User: What is the target, and where does the antibody sit on it?

Model: It is ArsD, the arsenical resistance operon transcriptional repressor from Arthrobacter. The site is mainly a helical stretch and a neighboring strand. All structures and binding outcomes here are predicted rather than measured.

User: Here is the target sequence: MPAIRIYEDHADTGAGGPDTDQTLMDLADNVRHLQSLGADIVRYDLASEPAAFTQGEIVRMFMQHIGSKGLPLTTVDGITVGTGTYPNRQQLLTFAGLDKATQE

And the starting Fv: VH: QVQLQQSGAELVRPGTSVKVSCKASGYSSISYSIQWIKQRPGQGLEWIGVISAELDLIDYNANFKGKATLTADKSSSIVYMQLSSLTSDDSAVYFCARADDQLGGAIAYWGQGTTLTVSS VL: DVVMTQTPLSLPVSLGDQASISCSSSQSLLASNGNNLLHWYLQKPGQSPKLLIYKASTRASGVPDRFSGSGSGTYFTLKISRVEAEDLGVYFCSQSYDISRTFGGGTKLEIK

Predicted structure:
């Protein structure tokens, strides 16, 4: 299973309003659903898990040069697939190799 | 399968510049961070820097700032290293390479190397 | 910069011998996730280096089990249980703990 990692700063979401809240709720539901299907998805929050942001070259370079304002950062097997936006359900299915187009 | 293909050997005079290219077969080199490493004859390995074209980020070894310039051409998916103000100390084999975060940042693939000879 | 010190510089062996190579670092390479960010490479004559061991002890794909890595923190060892002719060349340790990677000075494994 591809290793999907989502690096987040939940402390910075307070300026986002109701649309950001819904996006994060949808992400939580989508991640839980795909995990129940066996997808290897892990979310990291900067305040709760700062050590994760020092692991891996891409996330270290991202934090050193861009910083937390550029989050979220999404990687698949260490390859950047998204910055500044949260992945939606279809993107997560694609990253995990579980969408219908990938399975046909 | 991924391979890193480098431009050919260079014979150049002191004081000039040279540009070495690195292209990934089967995948775009833009999709990965690309390391550059120097090996002088009979000597060890010296890290020059890393470029992430997808993030537009570069880190250099302080010893190579002003000597090496890393760039990428996103339209052709090629990464470049330019060496300037060449001296005999720059004569070496230069490797491009790909690290893998799943391997703890170990360098999983190495290009074939580009031999640079700076001759007066 | 993280200084990597590798010993010995030259290691003459007979085929079938056990070989042992040491690498030390000026600071701990143990990341907070428990990984040791120390890797071993083999460079055969006229070739590029190739990854042999990553994260101190994990063999790269296709590497025979006669190669083993051990150690943690600041001191690491590569062992070859029975040296074969294809194992000859120069071995390098390297750290990826810092973005600015550094390498040991190399160990030439050669026939007596």
């Amino acid at each position: 299973m591809p290793a999907i990692r989502i690096y987040e700063d939940h402390a910075d979401t307070g300026a986002g309003g109701p649309d950001t809240d819904q996006t994060l709720m949808d992400l939580a539901d989508n991640v839980r659903h795909l995990q129940s299907l066996g997808a290897d998805i892990v979310r990291y929050d900067l305040a709760s898990e700062p050590a994760a942001f020092t692991q891996g070259e891409i996330v270290r370079m991202f934090m050193q040069h861009i910083g937390s304002k550029g989050l979220p950062l999404t990687t698949v097997d260490g390859i950047t697939v998204g910055t500044g936006t949260y992945p939606n359900r279809q993107q997560l299915l694609t990253f995990a190799g579980l969408d219908k187009a990938t399975q046909e | 399968q991924v391979q890193l293909q480098q431009s050919g050997a260079e014979l150049v005079r002191p004081g000039t510049s040279v540009k070495v290219s690195c292209k990934a077969s089967g995948y775009s080199s833009i999709s990965y961070s690309i390391q550059w490493i120097k090996q002088r004859p009979g000597q060890g390995l010296e890290w020059i820097g890393v470029i992430s074209a997808e993030l537009d980020l570069i880190d250099y070894n302080a010893n190579f700032k002003g000597k090496a310039t890393l760039t990428a051409d996103k339209s052709s998916s090629i990464v470049y290293m330019q060496l300037s103000s060449l001296t005999s100390d720059d004569s070496a084999v230069y490797f491009c390479a790909r690290a893998d975060d799943q391997l703890g940042g170990a360098i999983a693939y190495w290009g074939q190397g580009t031999t640079l000879t700076v001759s007066s | 910069d993280v200084v990597m010190t590798q010993t010995p510089l030259s290691l003459p062996v007979s085929l079938g011998d056990q070989a042992s190579i040491s690498c030390s670092s000026s600071q701990s390479l143990l990341a907070s996730n428990g990984n040791n960010l120390l890797h071993w490479y083999l460079q055969k004559p006229g070739q590029s280096p190739k990854l042999l061991i990553y994260k101190a002890s994990t063999r790269a794909s296709g590497v025979p089990d006669r190669f083993s890595g051990s150690g943690s923190g600041t001191y690491f060892t590569l062992k070859i249980s029975r040296v074969e002719a294809e194992d000859l060349g120069v071995y390098f340790c390297s750290q990826s703990y810092d973005i600015s990677r550094t390498f040991g000075g190399g160990t030439k494994l050669e026939i007596k």

What holds them together?

Model: I number each chain sequentially, with H: for heavy, L: for light and no prefix for the target. CDR-H2 covers the hydrophobic patch of Ile58, Met61 and Phe62, polar groups surround Glu57, and the light chain meets Gln55 and Arg60. This design is our reference until a mutant outranks it.

User: What does H:Gln35Arg do?

Model: It ranks far worse. The CDR-H1 glutamine hydrogen-bonds to Glu57, whereas the mutant has no reliable binding pose. Arginine offers a complementary charge but may be too long for the space.

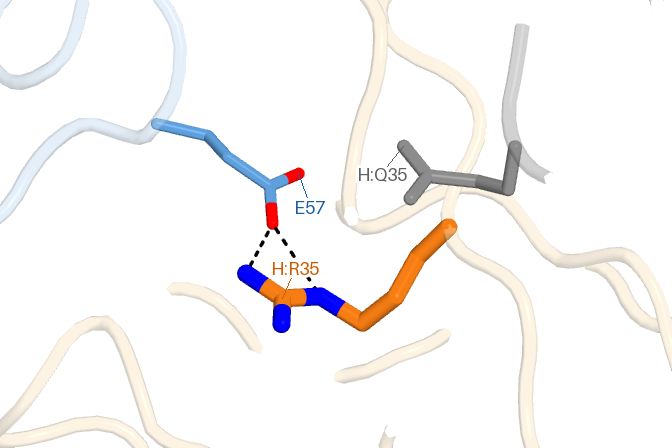
H:Gln35Arg beside Glu57, with the old side chain gray, the new one orange and target residues blue. These views use one predicted model apiece and draw its polar contacts as dashes; only those that persist from model to model count as bonds in the text.

User: And H:Asp59Leu with H:Asp101Ser?

Model: Expect a much weaker binder. H:Asp59 in CDR-H2 hydrogen-bonds to His65, which leucine's side chain cannot do. H:Asp101 in CDR-H3 lies against Gly56 and bonds to the Glu57 backbone. No convincing complex emerges, and either substitution could be responsible.

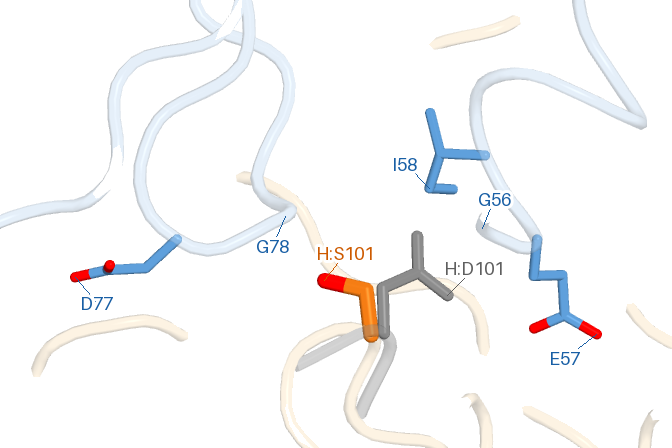
H:Asp101Ser, laid onto the reference pose, near Gly56, Glu57 and Ile58.

User: What about H:Asp101Asn alone?

Model: This ranks far worse, with no dependable pose. Asparagine keeps the shape and removes a negative charge near Glu57, which might seem helpful. The carboxylate probably matters more as an acceptor for backbone hydrogen bonds.

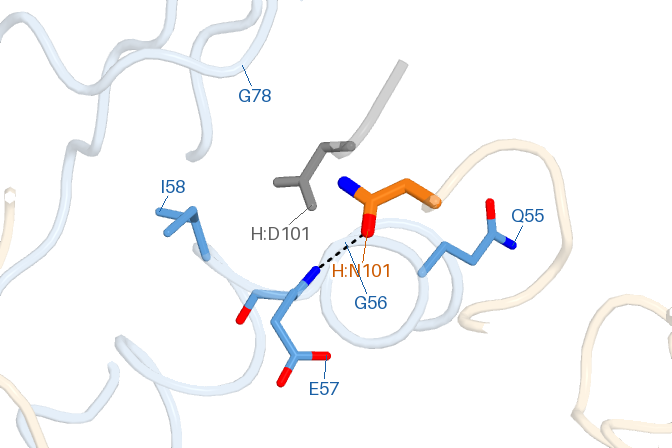
H:Asp101Asn with Gly56, Glu57 and Ile58.

User: H:Asp101Glu together with L:Ser96Gly?

Model: The ranking is about level, so the reference stays. Glutamate keeps the carboxylate and bonds to the backbone of both Glu57 and Ile58. In CDR-L3, L:Ser96's backbone bond to Arg60 disappears, while L:Asp98 gains a salt bridge to that arginine. Gains and losses may cancel.

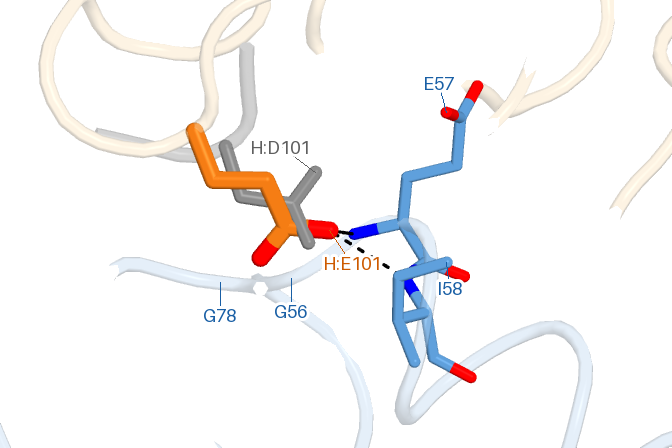
H:Asp101Glu with Gly56, Glu57 and Ile58.

User: How does H:Leu57Tyr fare?

Model: It is expected to be a far weaker binder. This CDR-H2 leucine nestles against Met61, His65 and Ile66, and with tyrosine the docking becomes uncertain. The larger ring plausibly fits that surface poorly.

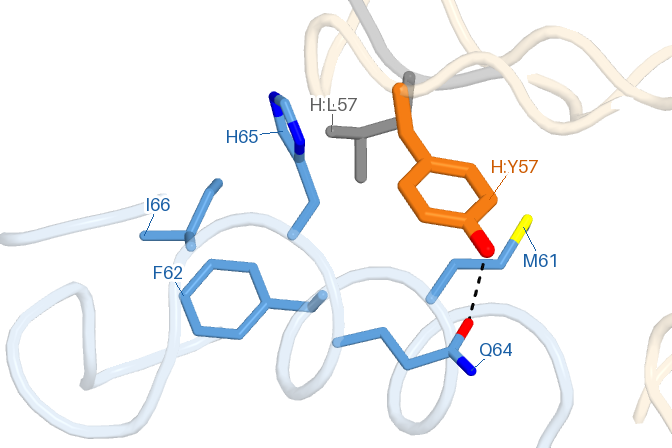
H:Leu57Tyr among Met61, His65 and Ile66.

User: Take H:Ser28Thr plus H:Ser52Asn.

Model: That mutant ranks better and becomes the reference. Neither residue at H:28, in CDR-H1, holds a contact with the target. In CDR-H2, H:Ser52 only grazes Ile58, while the larger asparagine rests against it. That snugger fit is the likelier cause, though the pairing leaves it unproven.

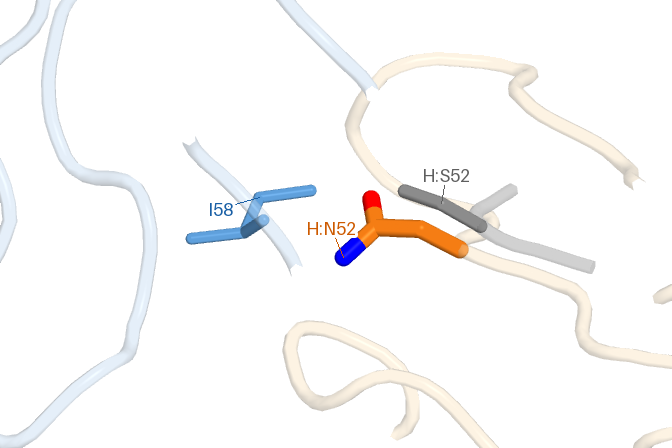
H:Ser52Asn next to Ile58.

User: What happens with H:Leu55Gly and L:Ile99Pro?

Model: Predicted binding is much weaker, and no clear pose survives. H:Leu55 covers Ile58 and Thr80, and L:Ile99 lies on Arg60 and Met61. Glycine removes a hydrophobic side chain and proline may distort CDR-L3, but their effects cannot be separated.

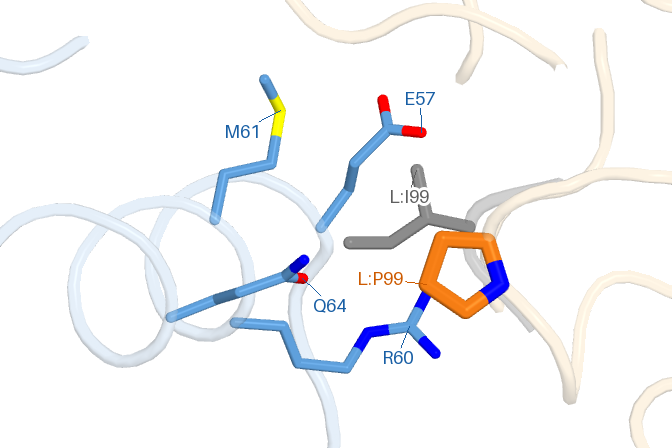
L:Ile99Pro, overlaid on the reference pose, near Arg60 and Met61.

User: And H:Leu55Asn with H:Asp101Val?

Model: It ranks far worse, without a trustworthy pose. Asparagine puts a polar group where leucine meets Ile58 and Thr80, and valine cannot reproduce aspartate's bond to the Glu57 backbone. Either mismatch might suffice.

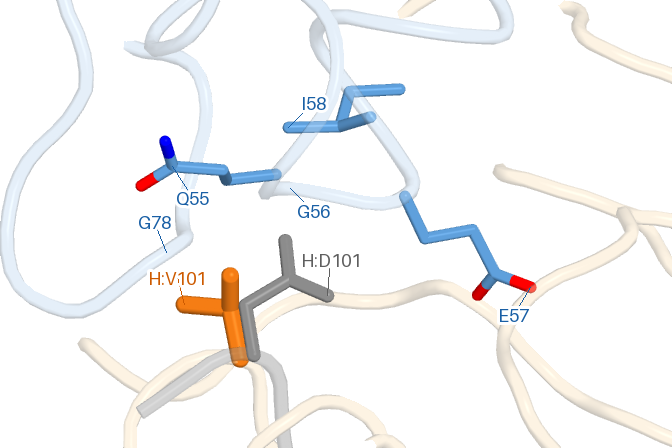
H:Asp101Val, placed on the reference pose, near Gly56, Glu57 and Ile58.

User: How about H:Val50Tyr and H:Gln102Tyr?

Model: A much weaker binder is expected. H:Val50 in CDR-H2 touches Met61, and H:Gln102 in CDR-H3 hydrogen-bonds to Asp77. The mutant finds no well-defined pose, perhaps because one or both rings crowd the interface.

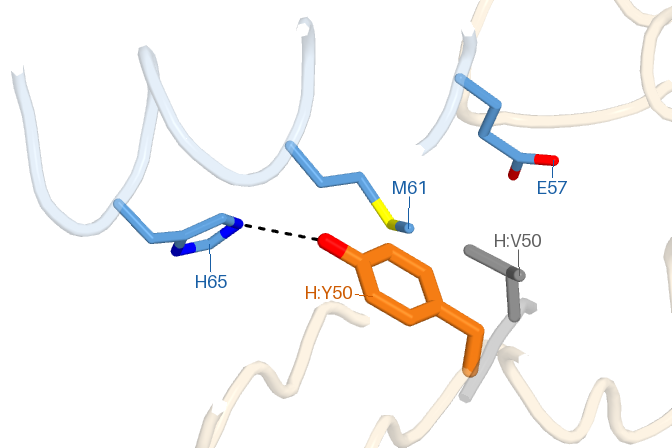
H:Val50Tyr with Glu57, Met61 and His65.

User: What of H:Ser33Leu, H:Asn52Leu and H:Glu54Leu together?

Model: They rank better and give a new reference. H:Leu33 in CDR-H1 presses on Glu57, Ile58 and Met61, which serine only brushes. H:Leu54 likewise sits closer on Thr80 than glutamate does. However, H:Leu52 loosens the contact with Ile58, and H:Leu55 shifts from Ile58 to Thr83. Added hydrophobic coverage may help overall, without every leucine contributing.

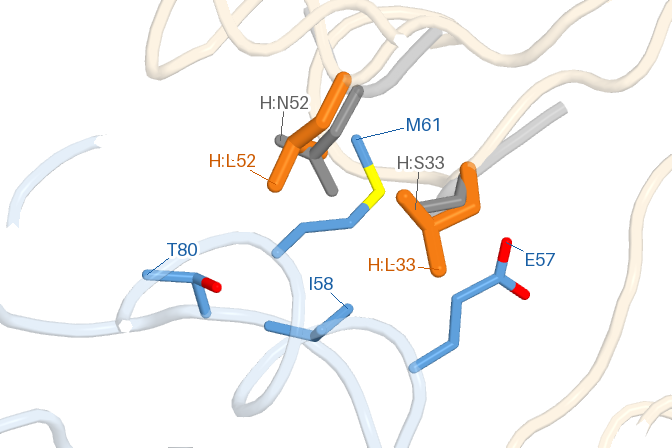
H:Ser33Leu and H:Asn52Leu with Glu57, Ile58, Met61 and Thr80.

User: Then H:Leu33Ser with H:Gly105Val?

Model: This is predicted to be a stronger binder, and both substitutions carry forward. Serine gives up the close fit at H:33, but CDR-H3 gains a valine touching Gln55, Gly56, Glu57 and Arg60, where glycine had no lasting contact. H:Leu52 also settles onto Ile58 and Met61. The valine plausibly fills empty space, though the reversion could contribute too.

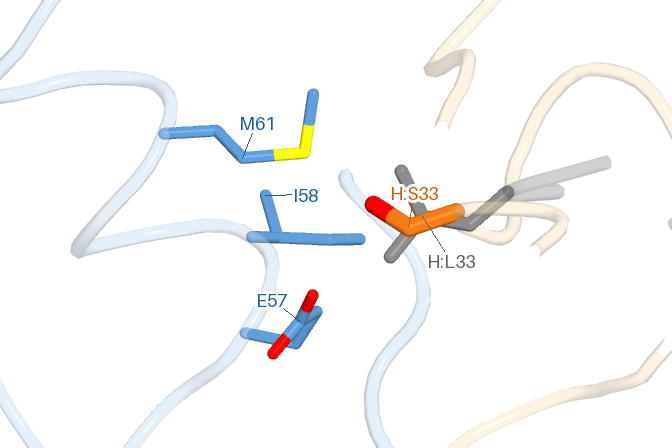
H:Leu33Ser with Glu57, Ile58 and Met61.

User: H:Ser33Thr, L:Ser32Gly and L:Asn35Val?

Model: The ranking hardly moves, so none is kept. Threonine makes firmer contact with Glu57. In CDR-L1, glycine drops a faint touch on Ala51, and valine loses the hydrogen bond to Gln55. That bond seems dispensable here, or is compensated.

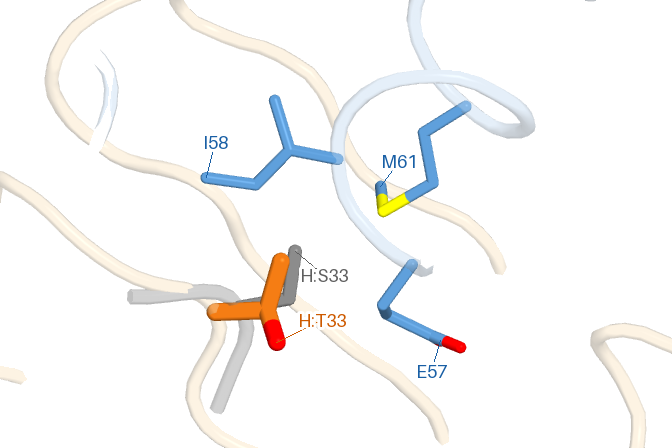
H:Ser33Thr with Glu57, Ile58 and Met61.

User: What does H:Leu54Ile change?

Model: It ranks about the same, leaving the reference in place. Isoleucine meets Thr80 more lightly than leucine, suggesting that the exact fit there matters little.

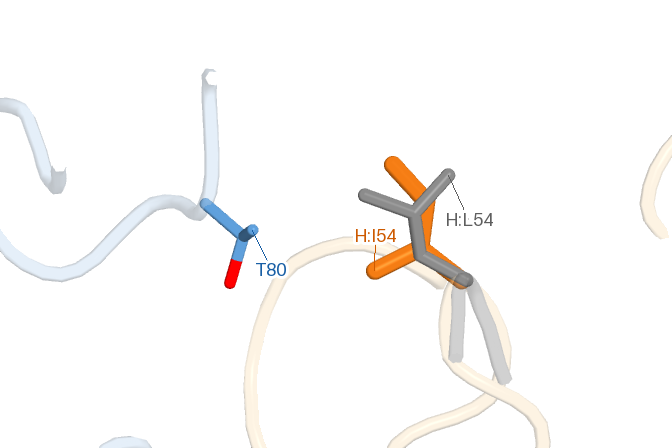
H:Leu54Ile beside Thr80.

User: And H:Leu57Tyr combined with L:Ala31Leu and L:Tyr97Arg?

Model: The combination ranks worse. Tyrosine keeps Met61 and His65 and bonds to Gln64, but leaves Ile66. Nearby, H:Ile58 loses its backbone bond to His65, and H:Asp59 its bonds to Gln64 and His65. L:Leu31 turns a slight touch on Gln55 into packing against Ala51, Thr54 and Gln55, while L:Arg97 retains the backbone bond to Arg60. Tyrosine's earlier result makes it the main suspect, perhaps by displacing its neighbors.

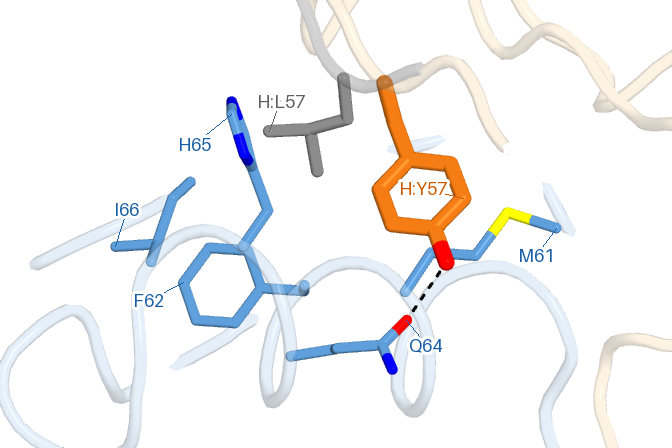
H:Leu57Tyr with Met61, Gln64, His65 and Ile66.

User: What about H:Leu52Asn?

Model: It ranks better and takes over as the reference. Asparagine keeps the Ile58 contact and gives up Met61, while H:Leu55 regains Ile58. Since this substitution comes alone, asparagine is preferred to leucine here, possibly because it lets the neighboring leucine settle.

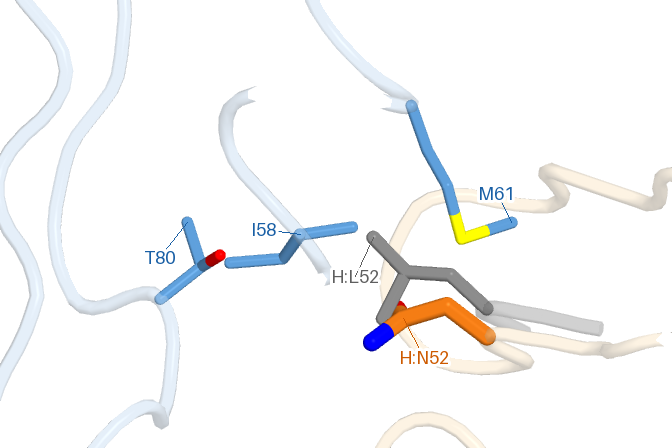
H:Leu52Asn with Ile58, Met61 and Thr80.

User: Which design is best overall?

Model: This last mutant, which ranks far better than the start and carries H:Ser28Thr, H:Ser52Asn, H:Glu54Leu and H:Gly105Val.

Its sequence is: VH: QVQLQQSGAELVRPGTSVKVSCKASGYTSISYSIQWIKQRPGQGLEWIGVINALLDLIDYNANFKGKATLTADKSSSIVYMQLSSLTSDDSAVYFCARADDQLGVAIAYWGQGTTLTVSS VL: DVVMTQTPLSLPVSLGDQASISCSSSQSLLASNGNNLLHWYLQKPGQSPKLLIYKASTRASGVPDRFSGSGSGTYFTLKISRVEAEDLGVYFCSQSYDISRTFGGGTKLEIK

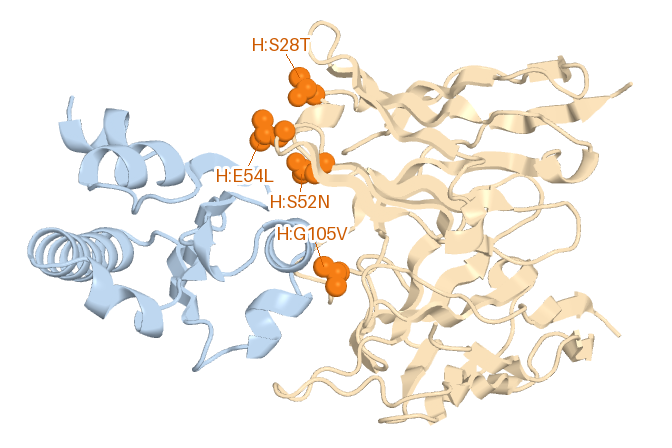
The final complex, target pale blue and binder pale orange, with side chains that differ from the start as orange spheres.

User: So what does this target want from a binder?

Model: The predictions favor moderately sized hydrophobic side chains over Ile58, Met61 and Thr80: H:Val50, H:Leu55, H:Leu57, L:Ile99, and leucine or isoleucine at H:54. Asparagine suits H:52, and the best design has H:Val105 against the stretch from Gln55 to Arg60.

They also favor keeping the polar partners: H:Gln35 and L:Arg101 for the Glu57 side chain, a carboxylate at H:101 for its backbone, and H:Asp59 for Gln64 and His65. Support for individual residues is less certain where they change only in combination or, like L:Arg101, never change.

Avoid arginine at H:35, tyrosine at H:57 and neutral replacements at H:101. Be wary of stripping H:Leu55 or adding rings at H:50 and H:102, since extra bulk appears useful only where there is room.